The target was an ABM domain-containing protein from Gammaproteobacteria.

Target sequence: MSKVILQGHILVPDNDLETVTKALVVHKELTLEEPGCIVFRVSQSTLQPNRFEVYEEFTSREAFEAHQQRIKASEWGEISKNVTRHYQVTDVPTS

Starting antibody Fv, numbered sequentially along its heavy (H:) and light (L:) chains: VH: QVQLVQSGAEVKKPGASVKVSCKAFGYTFTNHWMHWVRQAPGQGLEWVGWILPGLDFTNYAQKFQGRVTMTRDTSISTAYMELSRLRSDDTAVYYCARVGRGKRGFAIWGQGTMVTVSS VL: DIQMTQSPSSVSASVGDRVTIACRASESISDFLNWYQQRPGKAPQLLIYAAANLHSGVPSRFSGSGSGTDFTLTINSLQPEDFATYYCQQYTSIPLTFGGGTKLEIK

Structure prediction before any mutation:
């Protein structure tokens, strides 16, 4: 079983900034309730308000992919459709 | 404070449908997943599925796919589970449940709804 | 689907005894293992989440341990109210699955 780590950042268009920032509160709460979510961190850069640092951990590739499918269909997916994403996704062996 | 209150017991004949309700109190209904779990008399717990009330997004255990429908009415903070083409082995207590804040376990359960299917 | 196997299926014990209940997952679930207590005629109640964390209001005589595939629930110094059925549950992927239960009965 391999843990999945997603890390990087997102860039939010200035016109979407307020809406995306508010939506992230609920999105984080929903994600932390999902099976297999270990860590879900999103923090706004103090120097670049449109930049958010992202760090996520899931117990497995299956849990990660289920999460991705759910967010694509969600209100978060629609609200964040113009966000550009700069991620690396890594499978990390666990004992 | 946070509370889930379910509809009353139902007696049904094979082939019928049943719709169980679960009314949420004390939290923002649309911001949390709602799960359904059942328990046949003298048996263990079985996950039926879940719904995200804010999006009407659902997943069901494969065993129930095609027979169960989970819905909600957000204006009254109520989730529903409908099970169709009932069989005698659908006789069970049906629970709604929600995970606790900051926990990955069902800290909040409805009181259960007994559904009896008999000829 | 992840299968959860509990043992034993039942235990007879006396007030004051120490009881250990085992739960095994068919594949690694990390520490995403919950324990529930169910008294007759009542909804299940969360005892332990994430393998070892006591839910609010749960007495300290309950403890959980394990990671990966093998988990235990331990009850130290049984009290009369502890005679109930106990279920483990994985929380790593849907469908969520429960162990078959362990019924704890008074000797």
């Amino acid at each position: 079983m391999s843990k999945v780590i997603l890390q990087g950042h997102i860039l939010v268009p200035d016109n979407d900034l307020e809406t995306v920032t508010k939506a992230l509160v609920v999105h984080k709460e929903l994600t932390l309730e999902e099976p297999g979510c270990i860590v879900f961190r999103v923090s706004q850069s103090t120097l670049q308000p449109n930049r958010f640092e992202v760090y996520e951990e899931f117990t497995s590739r299956e849990a990660f992919e289920a999460h991705q499918q759910r967010i694509k269909a969600s209100e978060w997916g629609e609200i964040s459709k113009n966000v550009t994403r700069h991620y690396q996704v890594t499978d990390v062996p666990t004992s | 404070q946070v509370q889930l209150v379910q509809s009353g017991a139902e007696v049904k004949k094979p082939g019928a449908s049943v719709k169980v309700s679960c009314k949420a109190f004390g939290y923002t209904f649309t911001n949390h997943w709602m799960h359904w779990v059942r328990q046949a008399p003298g048996q263990g717990l079985e996950w039926v599925g879940w719904i995200l009330p804010g999006l009407d997004f659902t997943n069901y255990a494969q065993k129930f796919q095609g027979r169960v429908t989970m819905t909600r009415d957000t204006s009254i903070s109520t989730a529903y589970m409908e099970l169709s083409r009932l069989r005698s082995d659908d006789t069970a207590v049906y629970y709604c449940a929600r995970v606790g804040r900051g926990k990955r376990g069902f800290a909040i359960w409805g009181q259960g709804t007994m559904v009896t299917v008999s000829s | 689907d992840i299968q959860m196997t509990q043992s034993p299926s039942s235990v007879s014990a006396s007030v004051g005894d120490r009881v250990t209940i085992a739960c095994r997952a068919s594949e690694s679930i990390s520490d995403f293992l919950n324990w529930y207590q169910q008294r007759p005629g009542k909804a299940p109640q969360l005892l332990i989440y994430a393998a070892a964390n006591l839910h609010s209001g749960v007495p300290s005589r309950f403890s959980g341990s394990g990671s990966g595939t093998d988990f235990t629930l331990t009850i130290n110094s049984l009290q009369p109210e502890d005679f109930a059925t106990y279920y483990c549950q994985q929380y790593t992927s849907i469908p969520l699955t429960f162990g078959g239960g362990t019924k704890l009965e008074i000797k």

Every structure and binding outcome described here was computed, and none was measured.

## Variant 1: H:Trp33 and L:Glu27

H:Trp33 hydrogen-bonded to the backbone of target Leu30 and lay against Glu33, Glu34 and Arg70, while L:Glu27 touched target Met1. The H:Trp33→Leu + L:Glu27→Arg variant was predicted to bind far more weakly than the starting design, which remained the parent sequence. It could not be placed reliably on the target. Leucine may be too small to replace the indole, although neither change was isolated.

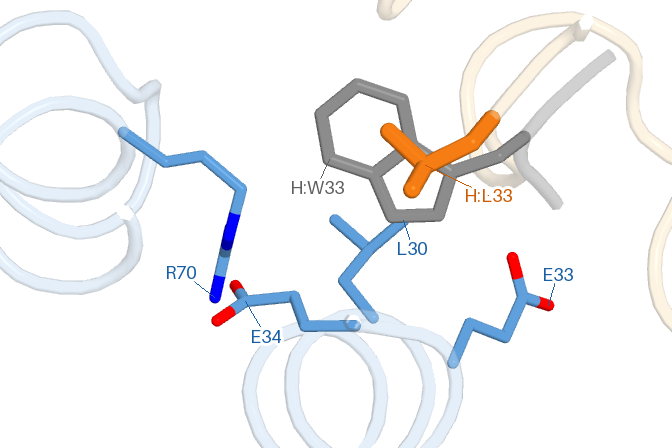
H:Trp33→Leu is shown with the old side chain gray, the new one orange, and target Leu30, Glu33, Glu34 and Arg70 blue. The close-ups each come from a single predicted structure, whose polar contacts are dashed; the text goes by what most predictions agree on, which may be fewer bonds.

## Variant 2: H:Leu52 and H:Phe57

In CDR-H2, H:Leu52 touched target Leu30 and H:Phe57 rested on target Arg70. Swapped into the parent sequence, H:Leu52→Lys + H:Phe57→Ile severely impaired predicted binding. The binding geometry was uncertain, but a lysine would plausibly sit poorly near both a hydrophobic leucine and a positive arginine.

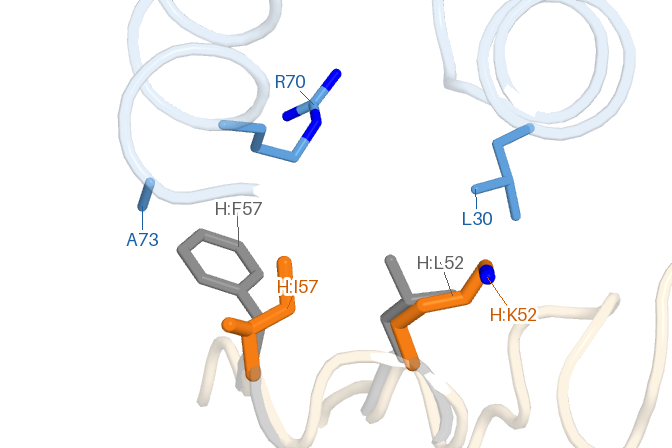
H:Leu52→Lys + H:Phe57→Ile is overlaid beside target Leu30, Arg70 and Ala73.

## Variant 3: H:Asn31 and L:Thr92

H:Asn31 touched target Val26, while L:Thr92 met target Thr59 and shared a backbone hydrogen bond with Gly36. In CDR-H1 and CDR-L3, H:Asn31→Val + L:Thr92→Phe weakened modelled binding. No dependable complex emerged to show why, though both changes made a small polar side chain hydrophobic.

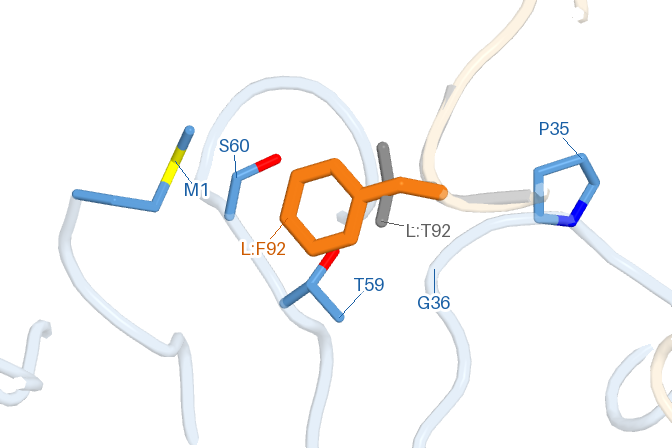
L:Thr92→Phe is overlaid beside target Met1, Pro35, Gly36, Thr59 and Ser60.

## Variant 4: H:Trp50 and L:Phe32

H:Trp50 contacted target Glu34 and Pro35, and L:Phe32 covered target Gly36, Cys37, Ile38 and Thr59. The H:Trp50→Tyr + L:Phe32→Ile variant was predicted to bind far more strongly and became the parent sequence. H:Tyr50 kept only Pro35, and L:Ile32 only Ile38. These reduced contacts did not explain the gain, though smaller side chains may have let the loops settle better.

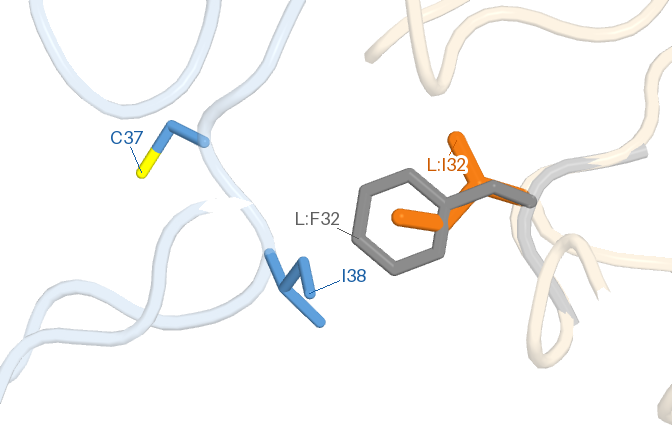
L:Phe32→Ile is overlaid beside target Cys37 and Ile38.

## Variant 5: H:Leu55 and L:Ile32

H:Leu55 lay along target Arg70, Ala73 and Ser74, and L:Ile32 touched target Ile38. Introducing H:Leu55→Lys + L:Ile32→Phe reduced computed binding. The phenylalanine regained its broad footprint, but the lysine lost Arg70 and L:Ile94 left target Pro35. Those losses may have outweighed the recovered contacts.

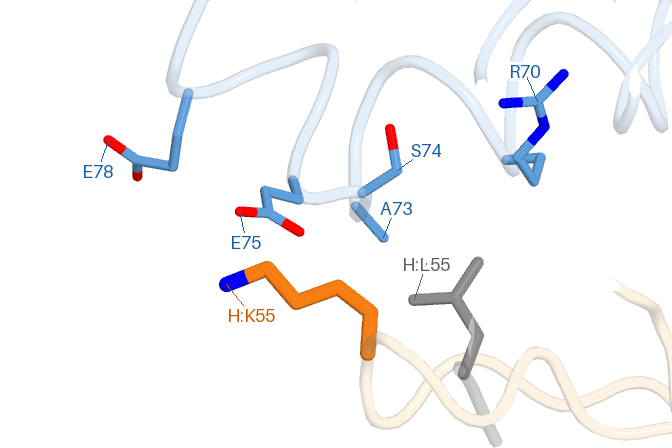
H:Leu55→Lys is shown with target Arg70, Ala73, Ser74, Glu75 and Glu78.

## Variant 6: H:Phe57 and L:Tyr91

H:Phe57 leaned on target Arg70, while L:Tyr91 touched target Pro35 and hydrogen-bonded to the Glu33 backbone. In CDR-H2 and CDR-L3, H:Phe57→Gln + L:Tyr91→Phe greatly weakened predicted binding. The glutamine only grazed Arg70. The phenylalanine kept Pro35 but had no hydroxyl to offer Glu33, a likely part of the cost.

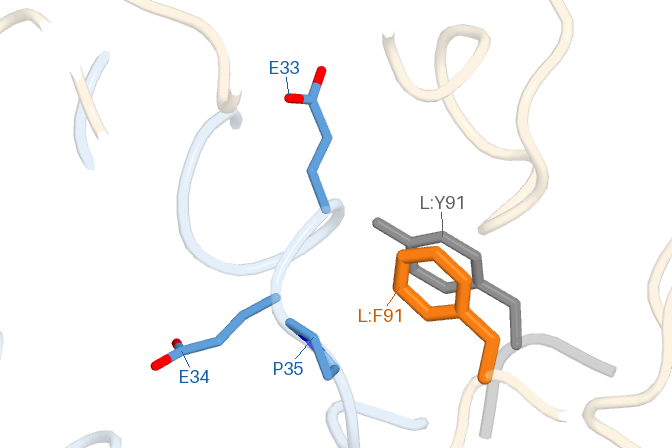
L:Tyr91→Phe is shown with target Glu33, Glu34 and Pro35.

## Variant 7: H:Leu52 and H:Leu55

These leucines contacted target Leu30 and the Arg70, Ala73 and Ser74 patch, respectively. The H:Leu52→Arg + H:Leu55→His variant was expected to bind much more weakly than the parent sequence. The histidine gained a hydrogen bond to the Ala73 backbone, but the arginine merely brushed Leu30, Arg70 and Ser74. As in variant 2, charge at H:52 seemed a poor fit.

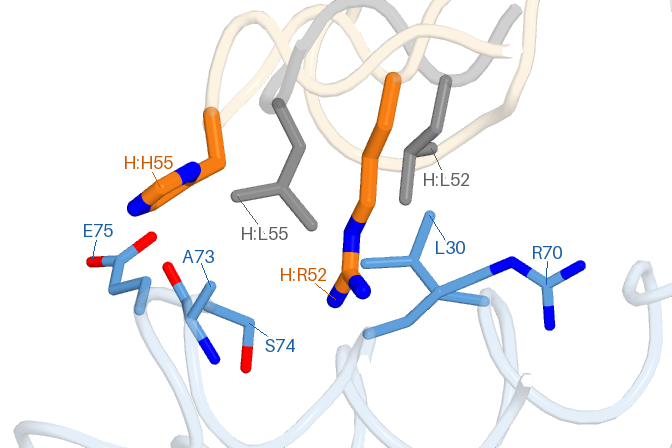
H:Leu52→Arg + H:Leu55→His is shown with target Leu30, Arg70, Ala73, Ser74 and Glu75.

## Variant 8: H:Trp33 and H:Leu55

H:Trp33 still bonded to the target Leu30 backbone, and H:Leu55 spanned target Arg70, Ala73 and Ser74. Placed in the parent sequence, H:Trp33→Phe + H:Leu55→Asn left modelled binding about the same and was not kept. The phenylalanine lost that bond but contacted target Leu30, Glu33, Glu34 and Arg70, while the asparagine retained only Ser74. Another aromatic ring could apparently do much of the indole's work.

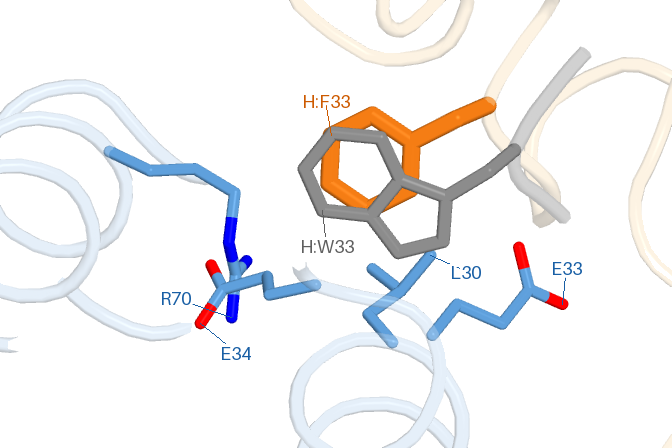
H:Trp33→Phe is shown with target Leu30, Glu33, Glu34 and Arg70.

## Variant 9: H:Leu55 and H:Phe57

Both residues rested on target Arg70, with H:Leu55 also reaching Ala73 and Ser74. Within CDR-H2, H:Leu55→Lys + H:Phe57→Gln strengthened predicted binding and was carried forward. The glutamine hydrogen-bonded to the Arg70 backbone and touched Ala73 and Ser74, while the lysine reached Ser74 and acidic Glu75. Each change had accompanied a setback with another partner, so these neighbours may work best together along this polar helix end.

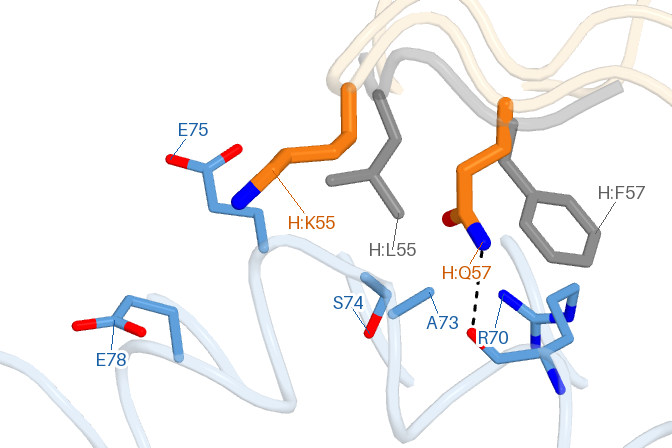
H:Leu55→Lys + H:Phe57→Gln is overlaid beside target Arg70, Ala73, Ser74, Glu75 and Glu78.

## Variant 10: L:Ile32 and L:Ala52

L:Ile32 now touched target Gly36 and Thr59, and L:Ala52 had no persistent target contact. The L:Ile32→Phe + L:Ala52→Asp variant was predicted to bind far more weakly than the new parent sequence. The ring added target Cys37 and Ile38, and the aspartate found no partner. H:Trp33 lost target Pro35 and H:Gln57 lost Ser74, but these small shifts hardly explained so large a drop.

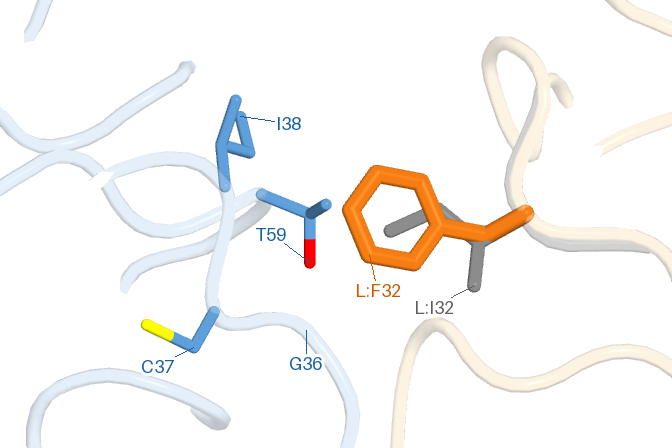
L:Ile32→Phe is shown with target Gly36, Cys37, Ile38 and Thr59.

## Variant 11: L:Tyr91 and L:Thr92

Both residues made backbone hydrogen bonds with target Gly36, and L:Tyr91 also held Glu33 and Pro35. Substituting L:Tyr91→Phe + L:Thr92→Tyr sharply impaired computed binding. L:Tyr92 reached target Ile38 and Thr59, but the antibody shifted and the pair's hydrogen bonds vanished, as did the bond from H:Trp33 to target Leu30. This stretch of CDR-L3 probably helped align the whole interface.

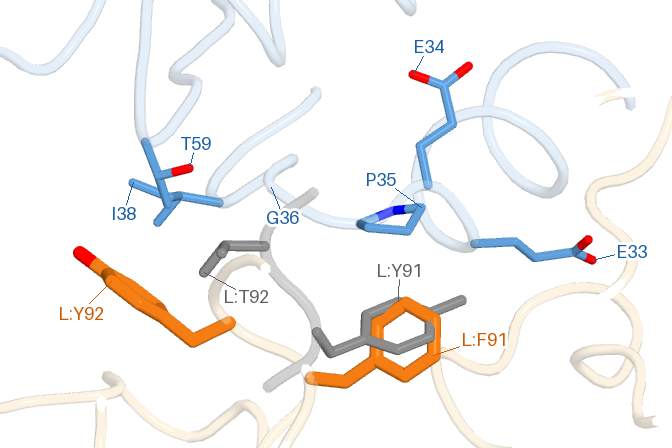
L:Tyr91→Phe + L:Thr92→Tyr is shown with target Glu33, Glu34, Pro35, Gly36, Ile38 and Thr59.

## Variant 12: H:Leu52 and H:Arg101

H:Leu52 now lay against target Arg70, and H:Arg101 skimmed target Glu29. In CDR-H2 and CDR-H3, H:Leu52→Glu + H:Arg101→Asn greatly weakened modelled binding. The glutamate touched target Leu30 and formed a salt bridge with Arg70, while the asparagine made no lasting contact. Stripping water from the carboxylate may have cost more than the bridge returned, and losing a positive charge near Glu29 could also have hurt.

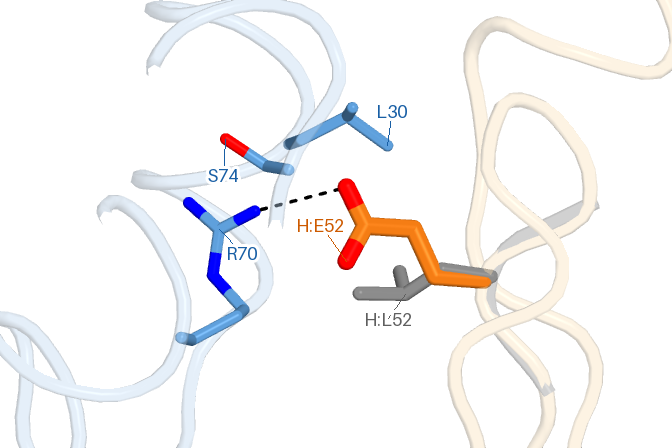
H:Leu52→Glu is shown with target Leu30, Arg70 and Ser74.

## Variant 13: H:His32 and H:Trp33

H:His32 pressed against and hydrogen-bonded to target Glu33, while H:Trp33 spanned target Leu30, Glu33, Glu34, Pro35 and Arg70. The H:His32→Ser + H:Trp33→Phe variant was expected to bind more weakly. The serine kept the bond without the packing, and the phenylalanine lost Pro35 and the Leu30 backbone bond. Variant 8 had tolerated this phenylalanine, suggesting that the serine or the altered parent sequence made the difference.

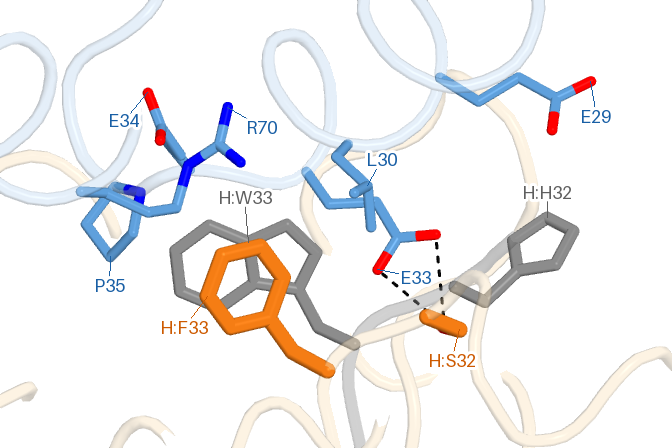
H:His32→Ser + H:Trp33→Phe is shown with target Glu29, Leu30, Glu33, Glu34, Pro35 and Arg70.

## Variant 14: H:Trp33 and L:Tyr91

These residues hydrogen-bonded to the target backbone at Leu30 and Glu33, respectively. Swapped into the parent sequence, H:Trp33→Tyr + L:Tyr91→Phe severely reduced predicted binding. Both bonds disappeared, although H:Tyr33 made new ones to target Glu34 and Arg70. Every variant carrying L:Phe91 had fared far worse, implicating the missing hydroxyl without isolating it.

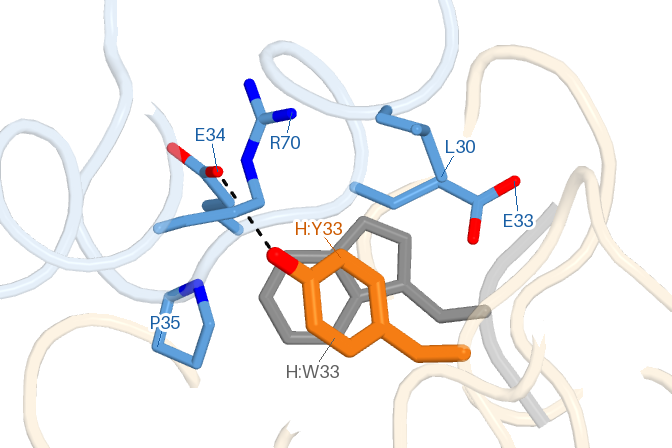
H:Trp33→Tyr is shown with target Leu30, Glu33, Glu34, Pro35 and Arg70.

## Variant 15: H:Asp56 and L:Ile32

H:Asp56 had no stable target contact, and L:Ile32 touched target Gly36 and Thr59. In CDR-H2 and CDR-L1, H:Asp56→Gly + L:Ile32→Phe strengthened computed binding, giving a new parent sequence. The ring again added target Cys37 and Ile38. The glycine stayed clear of the target, but neighbouring H:Lys55 gained a hydrogen bond to the Ala73 backbone. Since the same phenylalanine had accompanied losses in variants 5 and 10, the glycine plausibly helped, by relaxing the loop or removing negative charge near an acidic surface.

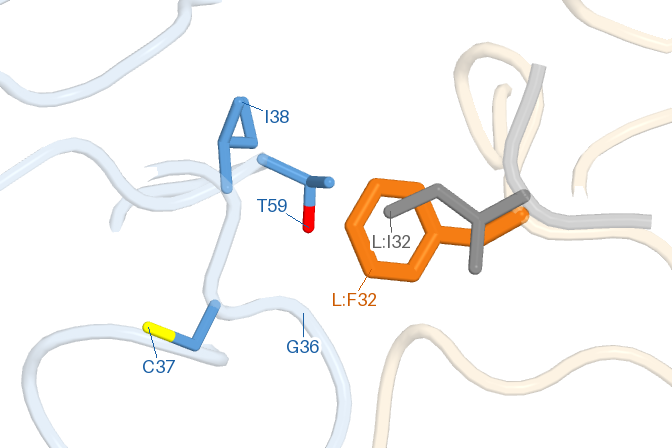
L:Ile32→Phe is shown with target Gly36, Cys37, Ile38 and Thr59.

## Variant 16: H:Lys55 and L:Tyr91

H:Lys55 bonded to the target Ala73 backbone and formed a salt bridge with Glu78, while L:Tyr91 held target Glu33 and Pro35. The H:Lys55→Tyr + L:Tyr91→Leu variant was predicted to bind more weakly. H:Tyr55 still touched target Ser74 and Glu75, and L:Leu91 kept only a backbone bond with target Gly36. The lost polar interactions at either site could account for the decline.

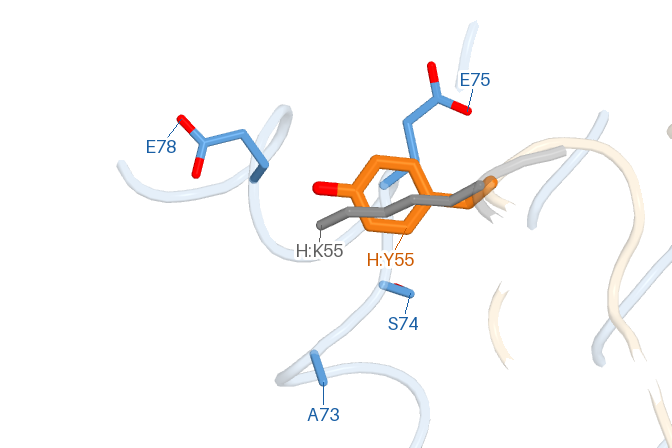
H:Lys55→Tyr is shown with target Ala73, Ser74, Glu75 and Glu78.

## What the predictions favored

The best design was variant 15, with far stronger predicted binding than the start. It carried H:Trp50→Tyr + H:Leu55→Lys + H:Asp56→Gly + H:Phe57→Gln, and its light chain had returned to the starting sequence.

Final sequence: VH: QVQLVQSGAEVKKPGASVKVSCKAFGYTFTNHWMHWVRQAPGQGLEWVGYILPGKGQTNYAQKFQGRVTMTRDTSISTAYMELSRLRSDDTAVYYCARVGRGKRGFAIWGQGTMVTVSS VL: DIQMTQSPSSVSASVGDRVTIACRASESISDFLNWYQQRPGKAPQLLIYAAANLHSGVPSRFSGSGSGTDFTLTINSLQPEDFATYYCQQYTSIPLTFGGGTKLEIK

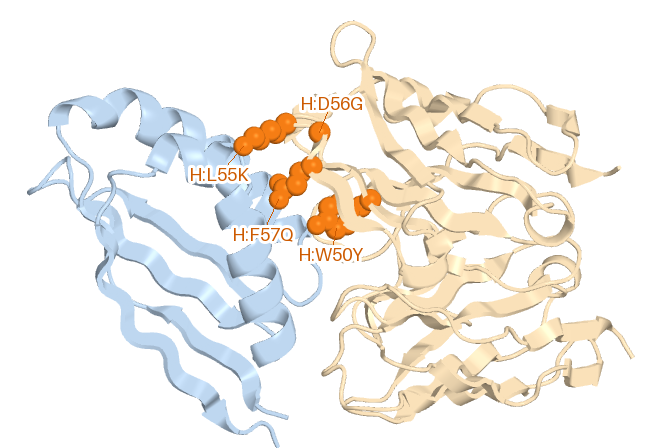
The final complex is shown with the target pale blue, the binder pale orange and side chains that differ from the start as orange spheres.

The predictions favored aromatic side chains and hydrogen bonds to the target backbone between Leu30 and Ile38. H:Trp33 and L:Tyr91 supplied both, supported by H:His32 on target Glu33 and a small L:Thr92 at target Gly36. Phenylalanine was tolerated once at H:33, and either phenylalanine or isoleucine could serve at L:32, depending on the accompanying changes.

Along target Arg70 to Glu78, the models preferred a hydrophobic H:Leu52, a positive H:Lys55 paired with a hydrogen-bonding H:Gln57, and probably a flexible glycine between that pair. They disfavored charge of either sign at H:52, loss of the L:91 hydroxyl, bulky rings at L:92 and, on thinner evidence, leucine at H:33 or aspartate at L:52. Because changes always came in pairs, each single-position preference remained an inference.